Design review of a minibinder against gibberellin-regulated protein 4

The target is gibberellin-regulated protein 4 from Phtheirospermum japonicum, and the cysteine-rich sequence used here may be one domain of it.

Target sequence: MFYVFLLRIGCASECDRRCSDTQYKNNCLLFCNKCCNKCLCVPPGTYKQKECCPCYNNWKTKEGGPKCP

Starting binder, 81 residues: SLKEAVDEALAEDDADALDDDIKAALRTKGENGDFATLKKVLDKIKKDAKKDKGKGNDAFIAQLDDVEKDFEKADKKVNNQ

Here is the predicted structure of the unmutated complex.
């Protein structure tokens, strides 16, 4: 599977796809774009497979939960 | 104070992801200093998000956990005065 290493402007499209399956789309888009802007990588699909983007996968909240959708 | 912690959390850009109804409820409960009711509101939102487990809501739930912990710390600080 190709993992798109994106220019910053491609993050919105990839995050729109990544967040297409949640009812909390605004929150998902906010954090997906924040993470993509740092990592320039969004995992494929709408769920899991974050190991394809280590920076995205490794970003955690203060309590240790995942920061990036 | 709890009110101050709620006001600070809702001023963050990340809070834009919360619905206006939720923000209003959190402000009202923060004004009353009622962490137990604030926690119930947050727990309801987390419960609804967990029903869609597998739809990428885990980061949203983790964010709500962080907010709840911040409110809990603020509530304890006020009670300790």
């Amino acid at each position: 599977m190709f993992y798109v290493f994106l220019l910053r402007i491609g993050c919105a499209s990839e995050c729109d796809r990544r967040c297409s399956d949640t009812q909390y789309k605004n929150n998902c888009l906010l954090f997906c774009n924040k993470c993509c802007n740092k990592c320039l990588c969004v995992p494929p699909g709408t769920y899991k497979q974050k190991e394809c983007c280590p920076c995205y996968n490794n970003w955690k909240t203060k309590e240790g939960g995942p920061k990036c959708p | 104070s709890l009110k101050e912690a709620v006001d600070e959390a809702l001023a963050e850009d990340d809070a834009d992801a919360l619905d206006d109804d939720i923000k209003a409820a959190l402000r009202t409960k923060g004004e009353n200093g009622d962490f137990a009711t604030l926690k119930k509101v947050l727990d309801k939102i987390k419960k609804d998000a967990k029903k869609d487990k597998g739809k990428g809501n885990d980061a949203f739930i983790a964010q709500l956990d962080d907010v709840e912990k911040d409110f809990e710390k603020a509530d304890k600080k006020v009670n300790n005065q």

The site on the target combines a helical face bearing Asn27, Leu30 and Phe31, a loop from Asp21 to Tyr24, and a tail from Thr61 to Pro69, with Lys50 nearby. The starting binder meets it with helices 2, 4 and 5 and the loop joining the last two. Structures and outcomes alike are computed rather than measured, so every effect on binding is a prediction. All replacements are in the binder, and each trial is compared with the working design, the best one up to that point.

1. G54Y and A62L enlarge loop residue Gly54, which grazes target Tyr47, and Ala62 in helix 5, which rests on target Gly65 and Pro66. With this pair, predicted binding gets much worse. The model cannot place the binder reliably. Leucine may be too large to sit against the target's tail, or the loop may need glycine's flexibility.

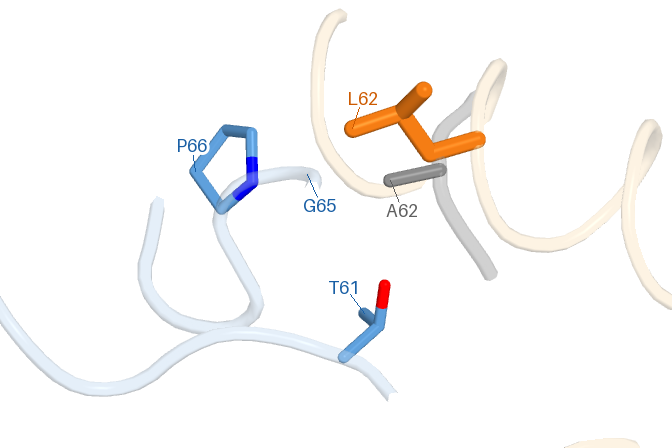
A62L near target Thr61, Gly65 and Pro66, with the old side chain gray, the new one orange and target residues blue. Only one of the repeated predictions is pictured each time, with dashes for its possible hydrogen bonds; only those that persist from model to model count as bonds in the text.

2. F60Y adds a hydroxyl to Phe60 in helix 5, whose ring lies against target Tyr24 and Asn27. The predicted consequence is preserved binding, and the starting design stays. Tyrosine touches the same two residues, suggesting that the shared ring does the work.

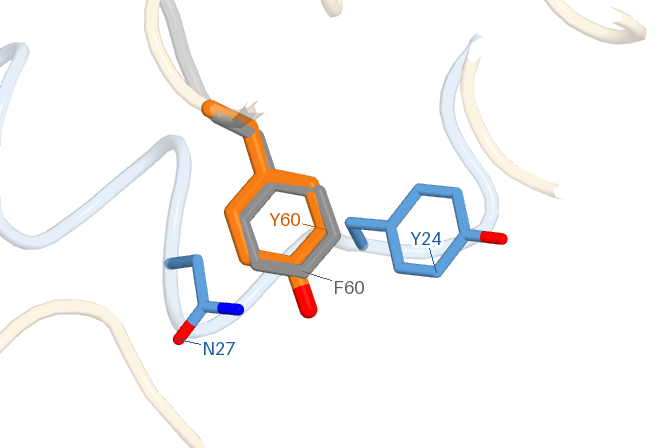
F60Y beside target Tyr24 and Asn27.

3. F60Y returns, again facing target Tyr24 and Asn27, along with V67L at a helix 5 position without lasting target contact. With both in place, the binder is predicted to outbind the working design, and both are kept. Tyr60 retains its partners, Leu67 stays off the target, and binder Ala17 gains contact with target Leu30. Since F60Y alone is neutral, leucine appears to matter, by itself or with tyrosine, perhaps through packing within the binder.

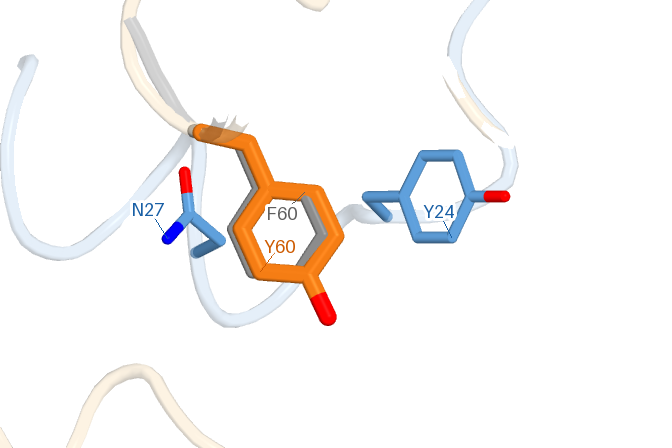
F60Y, made here alongside V67L, with target Tyr24 and Asn27.

4. G56P replaces a loop glycine that only brushes target Thr46, Tyr47 and Pro69. Modelled binding to the target gets better, and the replacement is carried forward. Pro56 nestles against target Thr22, Cys28, Thr46 and Pro69, while binder Tyr60 gains a backbone hydrogen bond to target Asn27. The proline ring probably fills a small hollow and stiffens the loop, lowering the cost of ordering it.

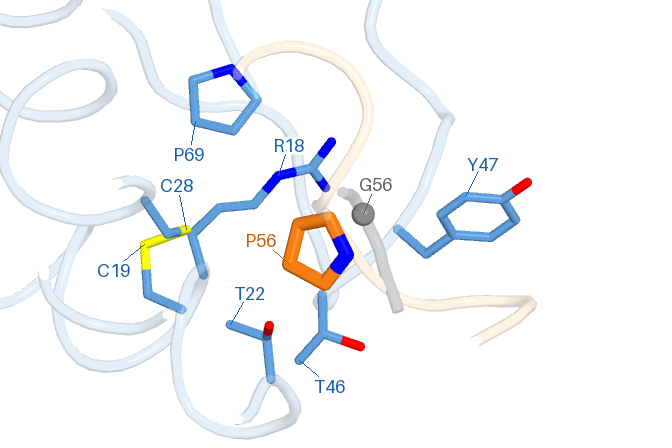
G56P among target Arg18, Cys19, Thr22, Cys28, Thr46, Tyr47 and Pro69.

5. E8D shortens Glu8 in helix 1, which has no regular partner on the target. The computed consequence is essentially unchanged binding, so Glu8 stays. Aspartate also makes no steady contact, and keeping the charge away from the interface plausibly changes little.

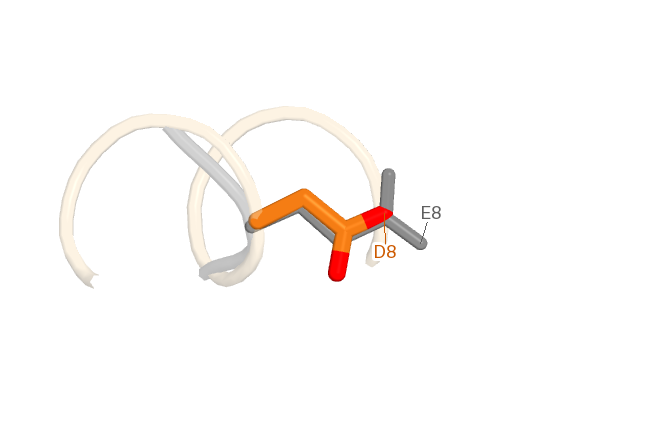
E8D, with no target residue close enough to draw.

6. A17V adds two methyl groups to Ala17 in helix 2, which sits against target Asn27, Leu30 and Phe31. With valine in place, the binder is predicted to fall far short of the working design. Val17 touches the same three residues, but binder Tyr60 and Gln63 lose hydrogen bonds to target Asn27, and binder Asp66 loses one to the backbone of target Glu63. The branched side chain may wedge the helices apart and shift the wider interface.

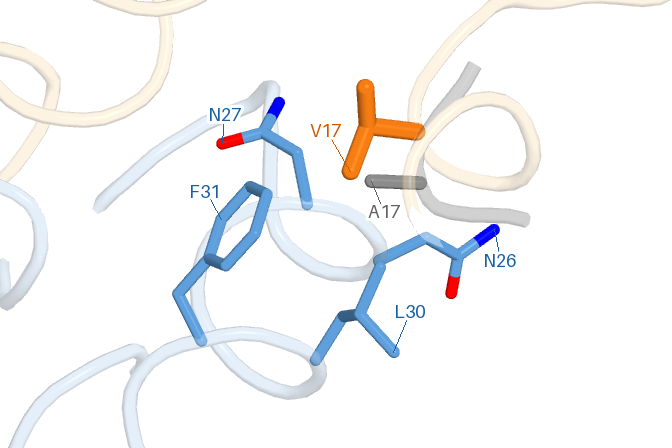
A17V facing target Asn26, Asn27, Leu30 and Phe31.

7. K29F, I45K, D52E and E72K come together. Loop residue Asp52 skims target Thr22, Gln23 and Tyr24, while the others, in helices 3, 4 and 5, have no persistent target contact. The predicted consequence is strengthened binding, and all four enter the working design. Glu52 lies against target Gln23 and hydrogen-bonds to it, Lys45 grazes target Tyr24, and binder Ala59 loses contact with target Cys68. Glutamate's longer reach is a plausible contributor, though no replacement is isolated.

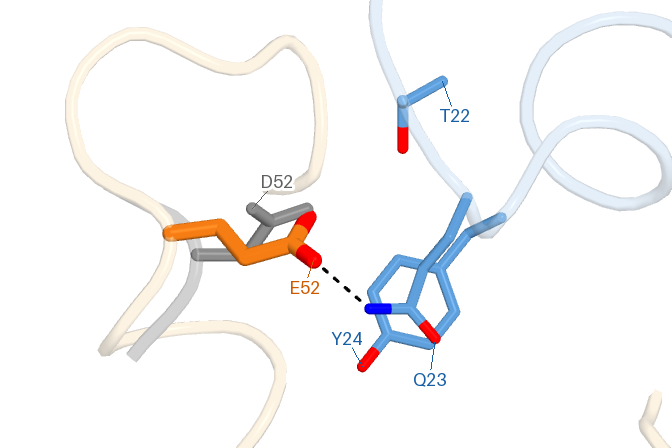
D52E beside target Thr22, Gln23 and Tyr24.

8. E52K, P56H, N57E and D58P rework the loop and the start of helix 5. Glu52 bonds to target Gln23, Pro56 occupies its hollow, Asn57 bonds to target Thr22, and Asp58 forms a salt bridge with target Lys50. Here, predicted binding gets much worse. Both hydrogen bonds and the bridge disappear, His56 merely brushes target Tyr47, and binder Lys73 loses its salt bridge to target Glu63. The cost probably reflects several anchors giving way at once.

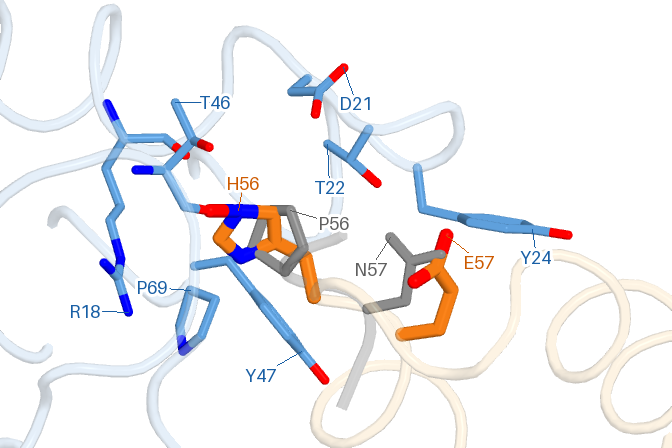
P56H and N57E with target Arg18, Asp21, Thr22, Tyr24, Thr46, Tyr47 and Pro69.

9. Y60W enlarges the ring that meets target Tyr24 and Asn27. The modelled consequence is weakened binding, so tyrosine remains. Trp60 keeps the local contacts, but binder Ala17 parts from target Leu30, and binder Asp66 loses its bond to the backbone of target Glu63. The bulkier indole may nudge the binder aside, although these small changes do not clearly explain the result.

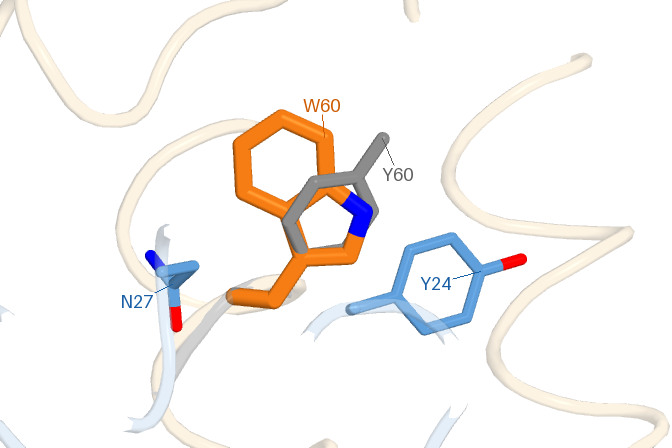
Y60W next to target Tyr24 and Asn27.

10. P56I and K69R replace the proline lodged among target Thr22, Cys28, Thr46 and Pro69, and a helix 5 lysine touching target Glu63. With these in place, the binder is expected to underperform the working design by a wide margin. Ile56 reaches target Arg18 but gives up Cys28 and Thr46. Arg69 forms a salt bridge with target Glu63, while binder Lys73 and Asp66 lose their bonds to that residue. One bridge seems simply to displace another, leaving nothing to offset the loss of proline's fit.

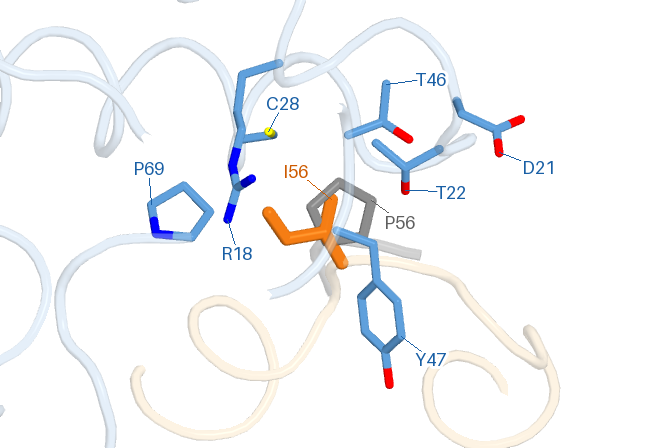
P56I among target Arg18, Asp21, Thr22, Cys28, Thr46, Tyr47 and Pro69.

11. A24K puts a charge on helix 3, where binder Ala24 makes no sustained target contact. Predicted binding stays about where it was, and alanine is retained. Lysine finds no target partner either, and probably points into solvent.

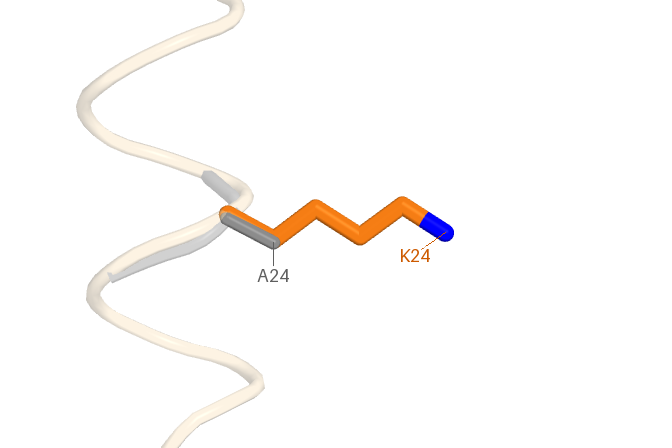
A24K, with no target residue within drawing distance.

12. A17S and E52K alter the alanine against target Asn27, Leu30 and Phe31 and the glutamate bonded to target Gln23. The computed consequence is greatly weakened binding. Ser17 loses target Phe31, whereas Lys52 still touches and bonds to Gln23. A hydroxyl may suit the hydrophobic patch poorly, but the charge reversal could also contribute.

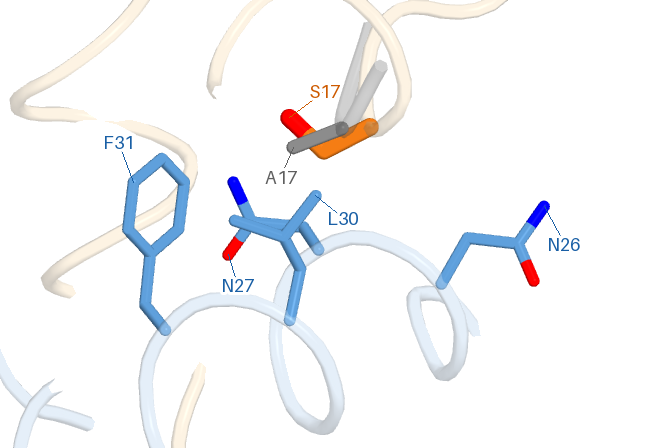
A17S facing target Asn26, Asn27, Leu30 and Phe31.

13. D58L and D66Q remove two helix 5 carboxylates. Asp58 pairs with target Lys50, and Asp66 hydrogen-bonds to target Thr61 and the backbone of Lys62 and Glu63. With this pair in place, the binder is predicted to trail the working design badly. Leu58 only grazes target Pro66, and Gln66 touches target Lys62 without any of those bonds. Binder Pro56 also slips from target Cys28 and Thr46. Leucine cannot pair with a charge, and glutamine is probably too long for the tail's backbone, though their shares of the loss are unknown.

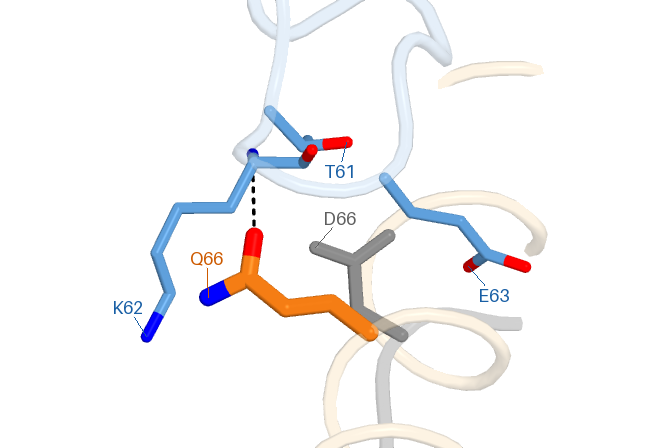
D66Q beside target Thr61, Lys62 and Glu63.

14. A17P and E52R change the alanine on the target's helical face and the glutamate at target Gln23. When it comes to this combination, modelled binding gets far worse. No dependable arrangement of the complex emerges, so contacts offer no explanation. Proline lacks a backbone amide hydrogen and could distort helix 2, while arginine reverses the charge at position 52.

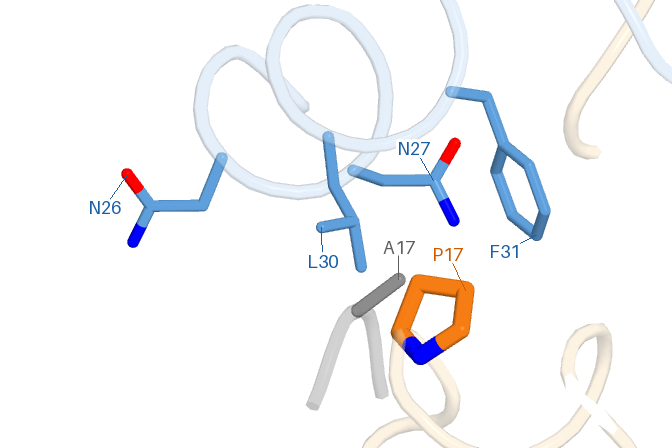
A17P with target Asn26, Asn27, Leu30 and Phe31.

15. E52Y, K55V, N57Q and D58W replace residues that make polar contacts with target Gln23, Asp21, Thr22 and Lys50, respectively. The predicted consequence is much weaker binding. Tyr52 lies along target residues 22 to 24, Val55 meets target Tyr47, and Gln57 keeps the Thr22 bond. However, the salt bridges to target Asp21 and Lys50 vanish, and binder Pro56 loses most of its partners. Added hydrophobic surface apparently cannot substitute for charge pairing and a well-seated loop.

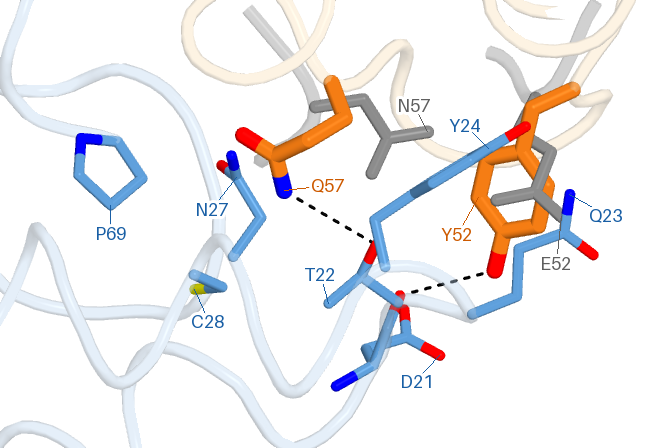
E52Y and N57Q near target Asp21, Thr22, Gln23, Tyr24, Asn27, Cys28 and Pro69.

16. Q63Y replaces a helix 5 glutamine that hydrogen-bonds to target Asn27 and leans on Phe31. With tyrosine in place, the binder is predicted to match the working design, which keeps Gln63. Tyr63 retains the Phe31 contact, and several binder contacts with target Asn27 lapse, while binder Glu52 gains bonds to target Thr22 and the Gln23 backbone. These gains and losses may roughly cancel.

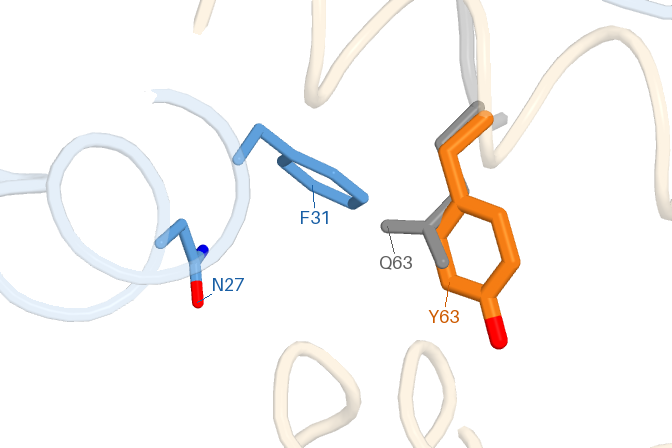
Q63Y beside target Asn27 and Phe31.

17. A49I enlarges Ala49 in helix 4, which touches target Tyr24, and D75F replaces a helix 5 aspartate with no stable target contact. Computed binding gets better, and both are kept. Ile49 rests on target Tyr24, and Phe75 stays off the target. Binder Glu52 gains bonds to target Thr22 and the Gln23 backbone, and a backbone bond to target Asn27 appears at binder Ala17 as the one at Tyr60 goes. Binder Asn57 leaves Tyr24. Isoleucine may cover that aromatic ring more fully, but its effect cannot be separated from that of Phe75.

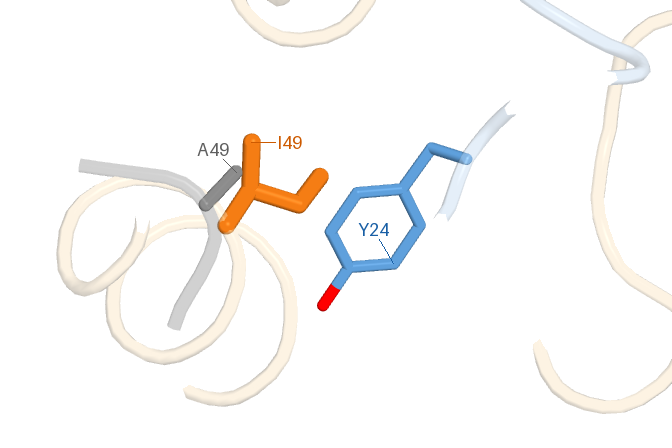
A49I against target Tyr24.

The best design overall comes from trial 17 and carries K29F, I45K, A49I, D52E, G56P, F60Y, V67L, E72K and D75F. It is predicted to bind far better than the starting design, and its interface is modelled with confidence.

Final binder: SLKEAVDEALAEDDADALDDDIKAALRTFGENGDFATLKKVLDKKKKDIKKEKGKPNDAYIAQLDDLEKDFKKAFKKVNNQ

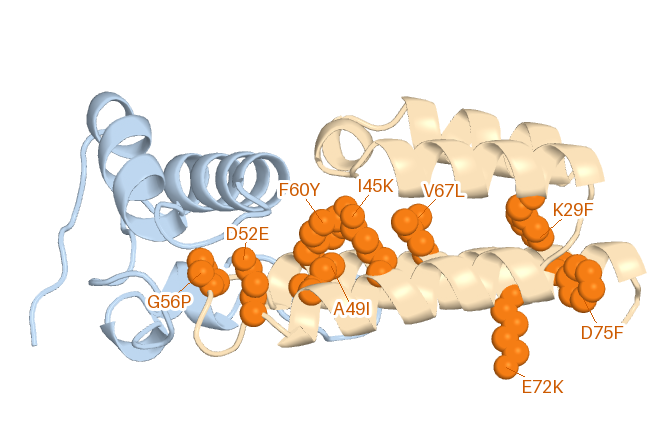
The final complex, with the target pale blue, the binder pale orange and side chains that differ from the start as orange spheres.

The predictions favor a binder whose loop fits closely against the target. Proline at binder position 56, set among target Thr22, Cys28, Thr46 and Pro69, is the one gain traced to a lone replacement. Around it, binder Glu52, Lys55 and Asn57 supply polar contacts to target residues 21 to 23. Target Tyr24 is met by a hydrophobic side chain at binder position 49 and a single aromatic ring at 60, where tryptophan fares worse.

On the target's helical face, the predictions favor small, nonpolar alanine at binder position 17, while position 63 accepts glutamine or tyrosine. Along helix 5, they favor keeping Asp58 for target Lys50, and Ala62 and Asp66 for the target's tail, although that evidence comes from combined replacements. Leucine at binder position 67 appears to help indirectly. The changes to avoid are added bulk at position 17 and, less certainly, bulk at 54 or 62, positive charge at 52, loss of Pro56, and removal of the two anchoring aspartates.